# Editing a minibinder against a bacterial cupin domain

The target was a bacterial cupin domain-containing protein, possibly just one domain of it. The site centred on an exposed β-strand edge and the loops around it, and the binder was a 94-residue miniprotein.

Target sequence: GVKLMPHRHPEDRVYTVISGVFYIGVGEEFDDGKLEAHPPGAVVVLPGGTPHFHWAKSGEYVTQVTAIGPLGLEYLDPEDDPRNA

Starting binder: MKEFRVPKDEPGIRQIQFEYYPDKDSDKVKVKLIFRGYAIYFDVPRSELLKALRILLLRILKSFKSEDPVEEIVEFLEKEGIKVLDISEAELLQ

Co-folded model of the target and the binder:
């Protein structure tokens, strides 16, 4: 499944898991062992500036993201940014 | 009305993003809703925000894999009396 390498957002975010399993880890390096699994109905609060990474380990998942805008995105390693591909 | 093209069957990570822009000089909150490659801009009264977003989320889930999901959501907003201010292509900021 899709992996998003470590990145951060300036704003606080609230994730609500709609379907699938949301795997998220906190840290500056992608580490499978730090991923936490969140099933549908889970709510995850991610403070702004927190480096984190994602993996669709169990297949597609859908989340609702809510935040006070504007949203931002910065990859810790710019070469990992899919927008630069 | 523009024809909206939505990518077919993308596996992986999907998000429905709600960006809120409150304004201290207004009773309305501006909302930028991003899903399926588009941003839809509208506003909603602050007092009605949670109720409106709940109904909208349920409607988005019904339209998520339809043939014209963005158009269906725009029509839904107009039916509910919510004026769509703008629509643009957008990337999800995951």
């Amino acid at each position: 499944g899709v992996k998003l390498m470590p990145h951060r957002h300036p704003e606080d975010r609230v994730y609500t898991v709609i379907s699938g399993v949301f795997y998220i880890g906190v840290g500056e390096e992608f580490d499978d062992g730090k991923l936490e699994a969140h099933p549908p109905g889970a709510v995850v609060v991610l403070p702004g500036g927190t480096p984190h990474f994602h993996w669709a380990k169990s297949g597609e998942y859908v989340t609702q993201v809510t935040a006070i805008g504007p949203l931002g995105l910065e990859y810790l390693d710019p070469e990992d940014d899919p927008r630069n591909a | 009305m523009k024809e909206f093209r939505v990518p077919k069957d993308e596996p992986g990570i999907r998000q429905i993003q709600f960006e809120y822009y409150p304004d201290k000089d207004s009773d309305k909150v501006k909302v930028k809703l991003i899903f399926r490659g588009y941003a839809i801009y509208f506003d909603v009264p602050r007092s009605e925000l949670l109720k409106a977003l709940r109904i909208l989320l349920l409607r988005i889930l019904k339209s998520f894999k339809s043939e014209d999901p963005v158009e269906e959501i725009v029509e839904f907003l107009e039916k509910e009396g919510i004026k769509v201010l703008d629509i643009s292509e957008a990337e999800l900021l995951q």

At the start, binder residues Gly12 to Tyr20 ran alongside target Tyr61 to Gly69, joined by backbone hydrogen bonds. A binder helix rested against target Ile18 and Gln64, and the binder's C-terminal tail reached target His7 and Arg13.

All structures and binding outcomes here were computed, not measured. A script chose the edits, applying each set to the best binder so far, called the parent.

## 1. Position 93

With leucine 93 changed to serine, predicted recognition of the target was about equal to the parent's, so the parent stayed. Binder Leu93 had packed against target Leu71 and Leu73, with its backbone bonded to target Arg13. Serine gave up Leu73 but added hydrogen bonds to target Arg13 and the Gly72 backbone. The polar gains may have offset the lost hydrophobic contact.

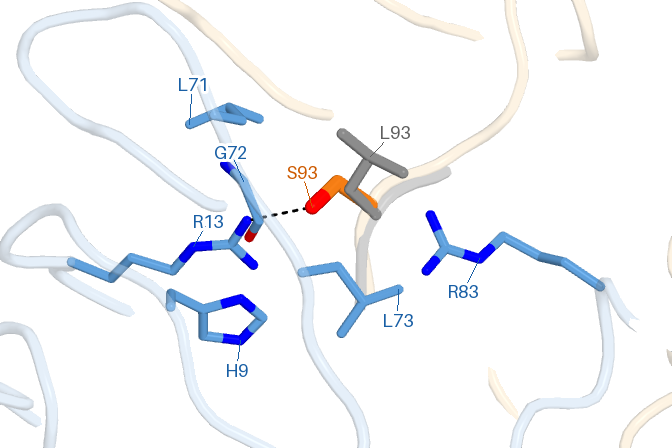
Leucine 93 to serine near target Arg13, Leu71, Gly72 and Leu73, with the old side chain gray, the new one orange and target residues blue. In every panel, a dashed line is a polar contact in that particular model; a bond that most other predictions lack is treated as absent in the text.

## 2. Positions 12, 15 and 19

With glycine 12 to tryptophan, glutamine 15 to isoleucine and glutamate 19 to methionine, the modelled association seemed to deteriorate sharply. In the parent, these positions had engaged target Tyr61, Val65 and Leu71, respectively. The variant could not be placed reliably, so its contacts were unknown. Replacing a flexible glycine with a bulky residue may have disturbed the entry to the paired strand, but no edit was isolated.

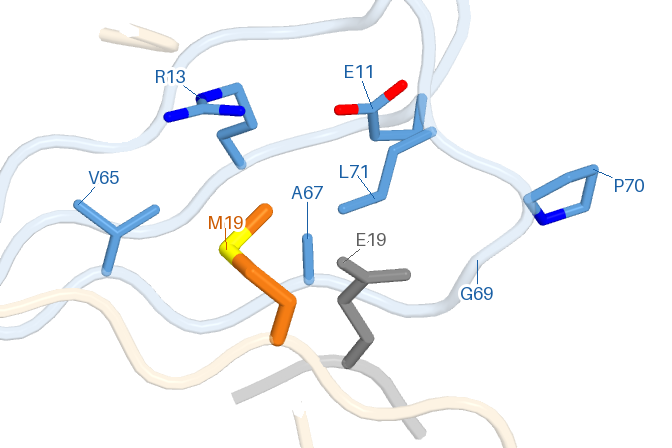
Glutamate 19 to methionine, with target Ala67, Gly69, Pro70 and Leu71.

## 3. Positions 13, 16 and 21

Isoleucine 13 to valine, isoleucine 16 to leucine and tyrosine 21 to glutamate were together predicted to be highly detrimental to binding. The shorter binder Val13 no longer reached target Leu4. Binder Glu21 lost the packing that the aromatic ring had made against target Gly69 and Pro70, and neighbouring binder Pro22 left target Ile68. New contacts, including binder Leu16 against target Gln64, apparently could not repay losses at both ends of the strand.

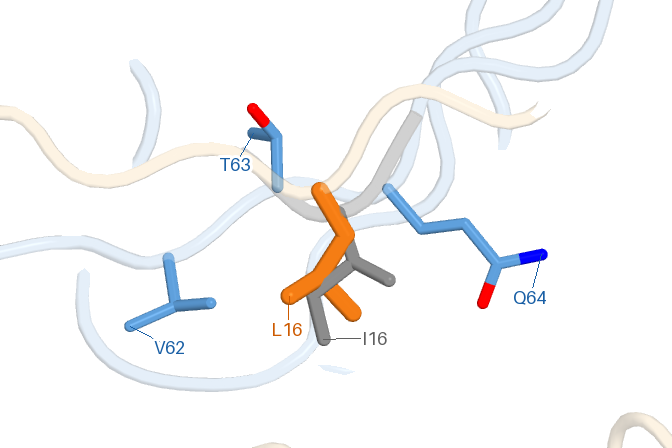
Isoleucine 16 to leucine beside target Val62, Thr63 and Gln64.

## 4. Positions 20, 35 and 88

What tyrosine 20 to leucine, phenylalanine 35 to alanine and serine 88 to lysine did to predicted binding was leave it much as it was, and none was kept. Like the tyrosine, binder Leu20 lay against target Thr66 and made backbone hydrogen bonds with Ala67 and Gly69. The other two positions had no consistent contact with the target before or after.

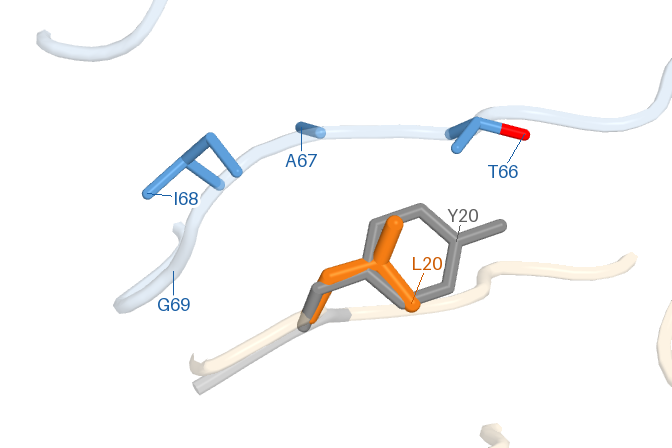
Tyrosine 20 to leucine beside target Thr66, Ala67, Ile68 and Gly69.

## 5. Positions 15, 29 and 65

One would expect the variant with glutamine 15 to glutamate, valine 29 to isoleucine and lysine 65 to tyrosine to bind more tightly than the parent, and it became the new parent. Binder Glu15 still packed against target Val65, while binder Ile29 made no lasting target contact. Binder Tyr65 replaced the lysine's salt bridge to target Glu60 with a hydrogen bond. A negative charge at binder position 15 might suit nearby target Arg13, but no such bond was seen, and the contacts did not clearly explain the gain.

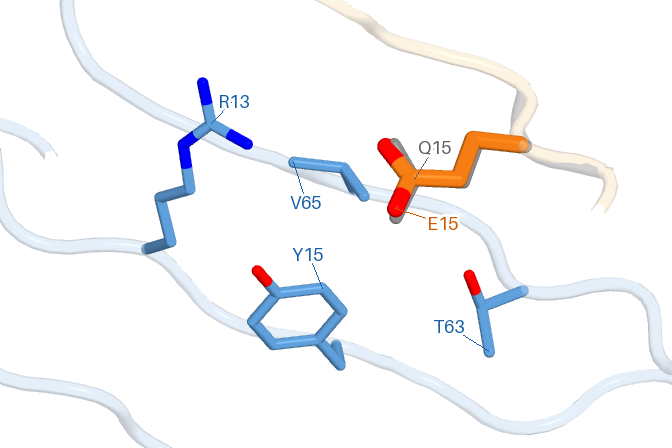
Glutamine 15 to glutamate, with target Arg13, Tyr15, Thr63 and Val65.

## 6. Position 20

With tyrosine 20 to leucine alone, predicted recognition improved over the parent, and the edit was carried forward. The packing against target Thr66 and backbone bonds to Ala67 and Gly69 were unchanged, so a better fit for the smaller side chain was only a guess. In design 4, the accompanying edits or the different parent may have hidden the benefit.

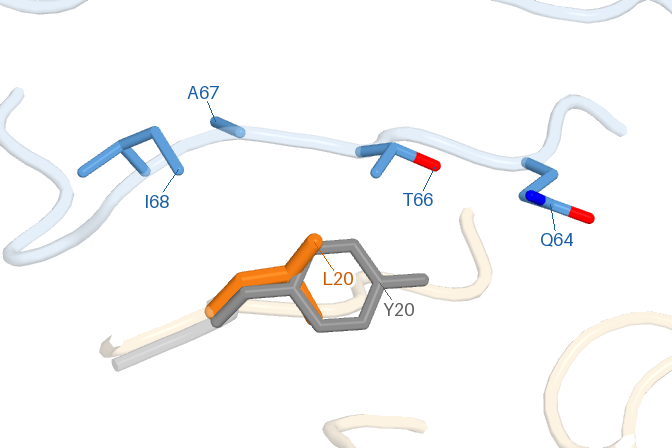
Tyrosine 20 to leucine near target Gln64, Thr66, Ala67 and Ile68.

## 7. Positions 14, 15 and 19

With arginine 14 to leucine, glutamate 15 to leucine and glutamate 19 to aspartate, the modelled association seemed to deteriorate. Binder Leu14 preserved the arginine's packing and backbone pairing, but could not form its salt bridge with target Glu60. Binder Leu15 only grazed target Val65, while binder Asp19 stayed against target Leu71 and bonded to the Gly69 backbone. The lost charge pair was one plausible cause.

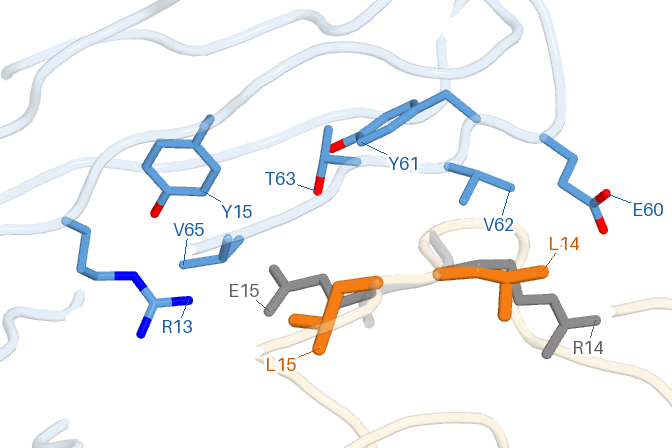
Arginine 14 to leucine and glutamate 15 to leucine, with target Arg13, Glu60, Val62 and Val65.

## 8. Positions 17, 77 and 93

Glutamine 17 to threonine, leucine 77 to isoleucine and leucine 93 to asparagine were predicted to benefit binding, and all three entered the parent. Binder Thr17 kept target Val65 but lost Leu71, and binder position 77 remained outside the interface. Binder Asn93 traded packing against target Gly72 and Leu73 for a side-chain hydrogen bond to Arg13, while binder Leu92 settled against target Pro82. A better anchored tail may have helped. However, serine had also bonded to target Arg13 in design 1 without a gain, so that bond alone was an incomplete explanation.

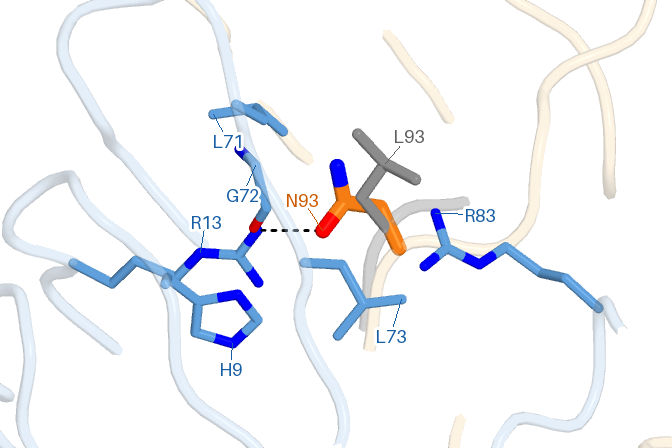
Leucine 93 to asparagine among target Arg13, Leu71, Gly72 and Leu73.

## 9. Position 5

What arginine 5 to tyrosine did to predicted binding was weaken it. Neither side chain held a contact with the target, yet binder Leu92 left target Pro82 and binder Asn93 lost its hydrogen bonding to target Arg13. The effect was presumably indirect, perhaps through the way the binder positioned its tail.

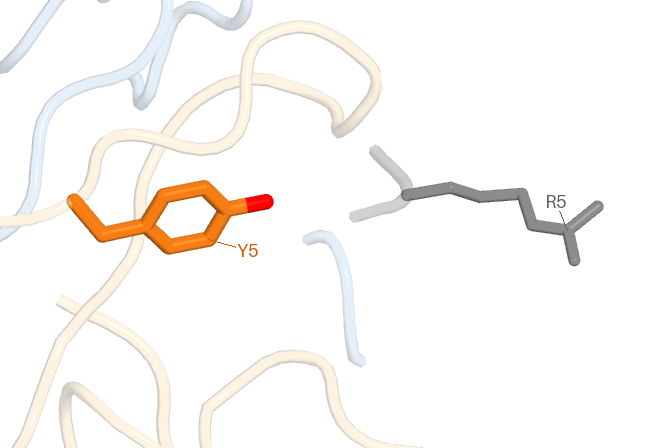
Arginine 5 to tyrosine, with the old binder overlaid on the new pose and no target residue near enough to draw.

## 10. Position 2

One would expect the lysine 2 to tryptophan variant to bind about as tightly as the parent, which was retained. Neither residue engaged the target, so the large ring apparently had nothing to add there.

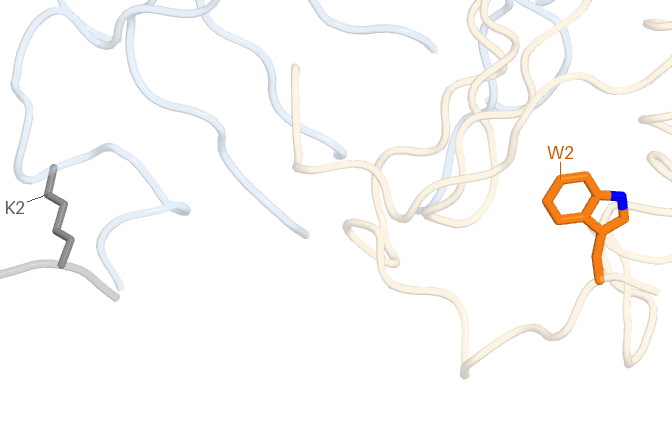
Lysine 2 to tryptophan, with the old binder overlaid on the new pose and the target too distant to draw.

## 11. Positions 15, 19 and 65

In the variant with glutamate 15 to proline, glutamate 19 to methionine and tyrosine 65 to glutamate, predicted recognition was far poorer than in the parent. Binder Pro15 only brushed target Val65, and proline generally fits β-strands badly. Binder Met19 packed against target Glu11, Ala67 and Leu71, but lost the hydrogen bond to the Leu71 backbone. Binder Glu65 no longer bonded to target Glu60, possibly because like charges repel. Any of these could have contributed.

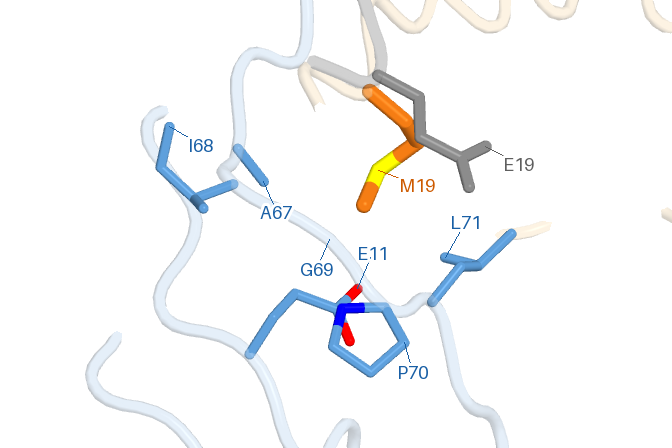
Glutamate 19 to methionine near target Glu11, Ala67, Gly69 and Leu71.

## 12. Positions 2, 20 and 57

With lysine 2 to phenylalanine, leucine 20 to valine and leucine 57 to isoleucine, the computed association seemed to worsen. The contacts did not show why. Binder Val20 kept the backbone bonds to target Ala67 and Gly69, binder Ile57 still met target Gln64, and binder position 2 stayed clear. One possibility was that β-branched isoleucine suited the helix less well than leucine.

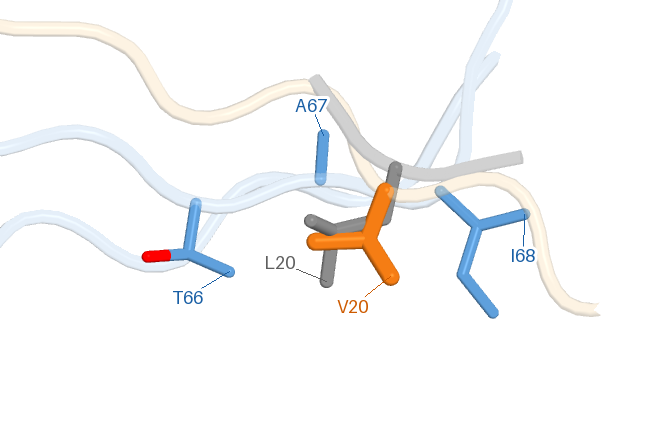
Leucine 20 to valine beside target Thr66, Ala67 and Ile68.

## 13. Positions 5, 61 and 92

Arginine 5 to histidine, leucine 61 to threonine and leucine 92 to isoleucine were predicted to be roughly neutral for binding, and the parent stayed. Binder Thr61 made only faint contact with target Ile18, but binder Leu57 now packed there, perhaps compensating. Binder Ile92 left target Pro82 and skimmed Leu73 and Arg83, which suggested that the Pro82 contact was dispensable.

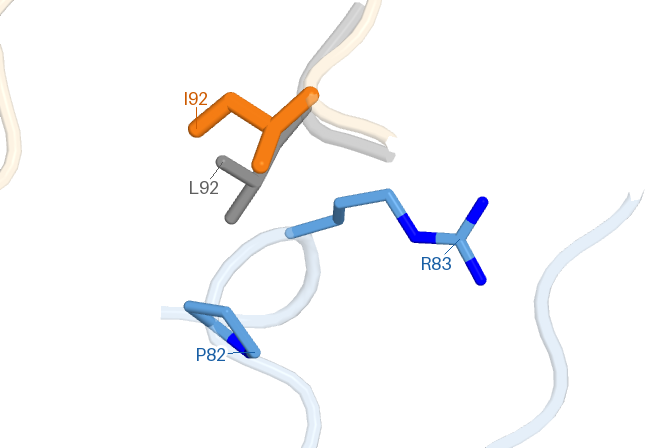
Leucine 92 to isoleucine near target Pro82 and Arg83.

## 14. Positions 5, 11 and 93

What arginine 5 to isoleucine, proline 11 to isoleucine and asparagine 93 to tryptophan did to predicted binding was weaken it greatly. Binder position 11 shifted from target Gly59 to Val2. Binder Trp93 lost the asparagine's hold on target Arg13 and Leu71, and binder Leu92 came off target Pro82. Tryptophan may have been too large for a spot that had accepted leucine, serine and asparagine, although replacing binder Arg5 alone had also loosened the tail in design 9.

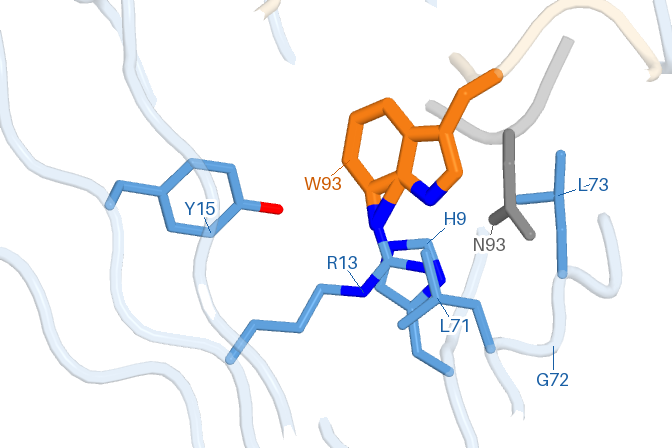
Asparagine 93 to tryptophan, with target His9, Arg13, Leu71 and Leu73.

## 15. Positions 13, 18 and 19

One would expect the variant with isoleucine 13 to tyrosine, phenylalanine 18 to valine and glutamate 19 to isoleucine to bind far more weakly than the parent. Binder Ile13 had nestled among target Val2, Leu4 and Tyr61, binder Phe18 had covered target Gln64, and binder Glu19 had bonded to the target's Leu71 backbone. No trustworthy arrangement emerged for the variant. Crowding at 13, reduced packing at 18 and loss of the polar group at 19 were all possible causes.

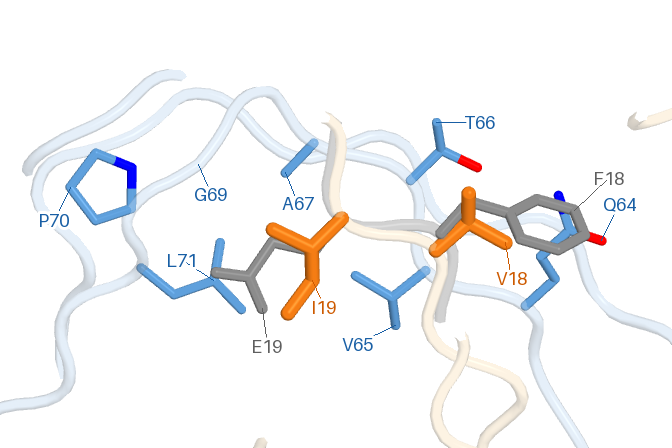
Phenylalanine 18 to valine and glutamate 19 to isoleucine, with target Gln64, Val65, Ala67 and Leu71.

## 16. Positions 13, 15 and 57

In the variant with isoleucine 13 to leucine, glutamate 15 to aspartate and leucine 57 to lysine, predicted recognition was much poorer than in the parent. Binder Leu13 left the hydrophobic patch of target Val2, Leu4 and Tyr61, and binder Gly12 and Arg14 lost their backbone bonds to that tyrosine. Binder Asp15 kept target Val65, while binder Lys57 moved from target Gln64 to Ile18. Fraying at the start of the paired strand seemed the likeliest explanation.

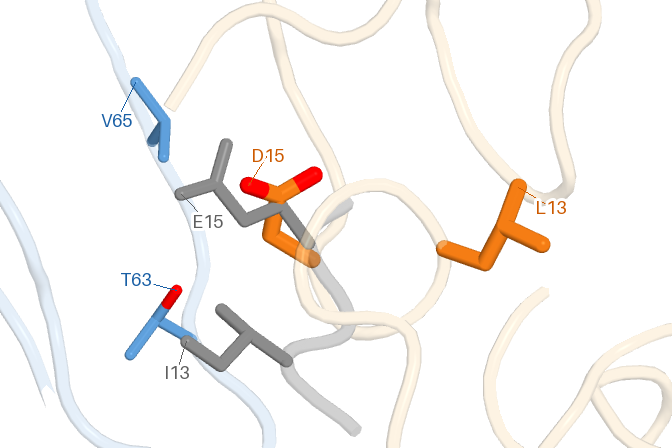
Isoleucine 13 to leucine and glutamate 15 to aspartate, with target Thr63 and Val65 and the old binder overlaid on the new pose.

## 17. Position 64

With phenylalanine 64 to isoleucine, the modelled association seemed to hold, and the parent was kept. Both side chains only grazed target Val62, so this helix position probably contributed little directly.

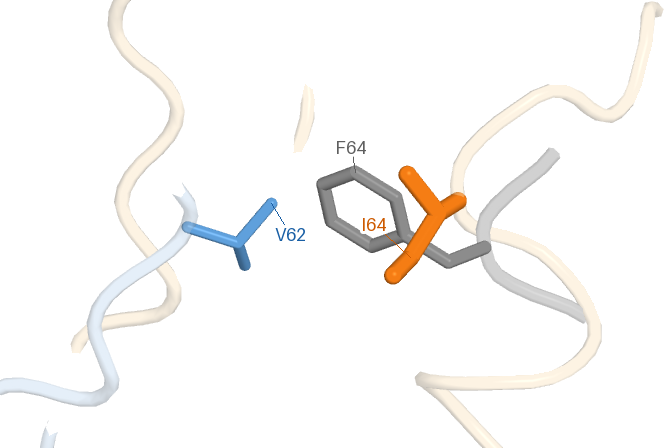
Phenylalanine 64 to isoleucine beside target Val62.

## The resulting binder

Design 8 was the best overall, with predicted binding far better than at the start. It combined the edits of designs 5, 6 and 8, giving the binder Glu15, Thr17, Leu20, Ile29, Tyr65, Ile77 and Asn93.

Final binder: MKEFRVPKDEPGIREITFELYPDKDSDKIKVKLIFRGYAIYFDVPRSELLKALRILLLRILKSFYSEDPVEEIVEFIEKEGIKVLDISEAELNQ

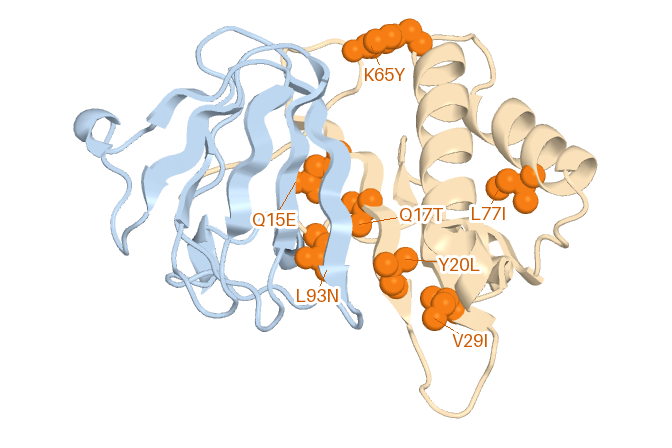
The final complex, with the target pale blue, the binder pale orange and side chains that differ from the start as orange spheres.

## What the predictions favored

Above all, the predictions favored an unbroken binder strand paired with target Tyr61 to Gly69. At one end, they favored binder Ile13 in the hydrophobic patch and a positive Arg14 facing target Glu60. Along the rest, the best binder had an aromatic Phe18 over target Gln64, a Glu19 able to bond to the target's Leu71 backbone, and an aromatic Tyr21 against target Gly69 and Pro70. Leucine at binder position 20 was the only gain traced to a single edit, and most other preferences were inferred from combinations.

Around the strand, the favored binder had leucine at helix position 57, a hydrogen-bond donor at 65 for target Glu60, and a compact polar residue at 93 for target Arg13. Binder positions 2 and 64 each tolerated a substitution.

The predictions disfavored designs that put bulk at binder positions 12 or 93, proline in the strand, a hydrophobic residue at 19 or a negative charge at 65, as well as every design that replaced binder Ile13. They also disfavored tyrosine in place of binder Arg5, even though that position lay outside the interface.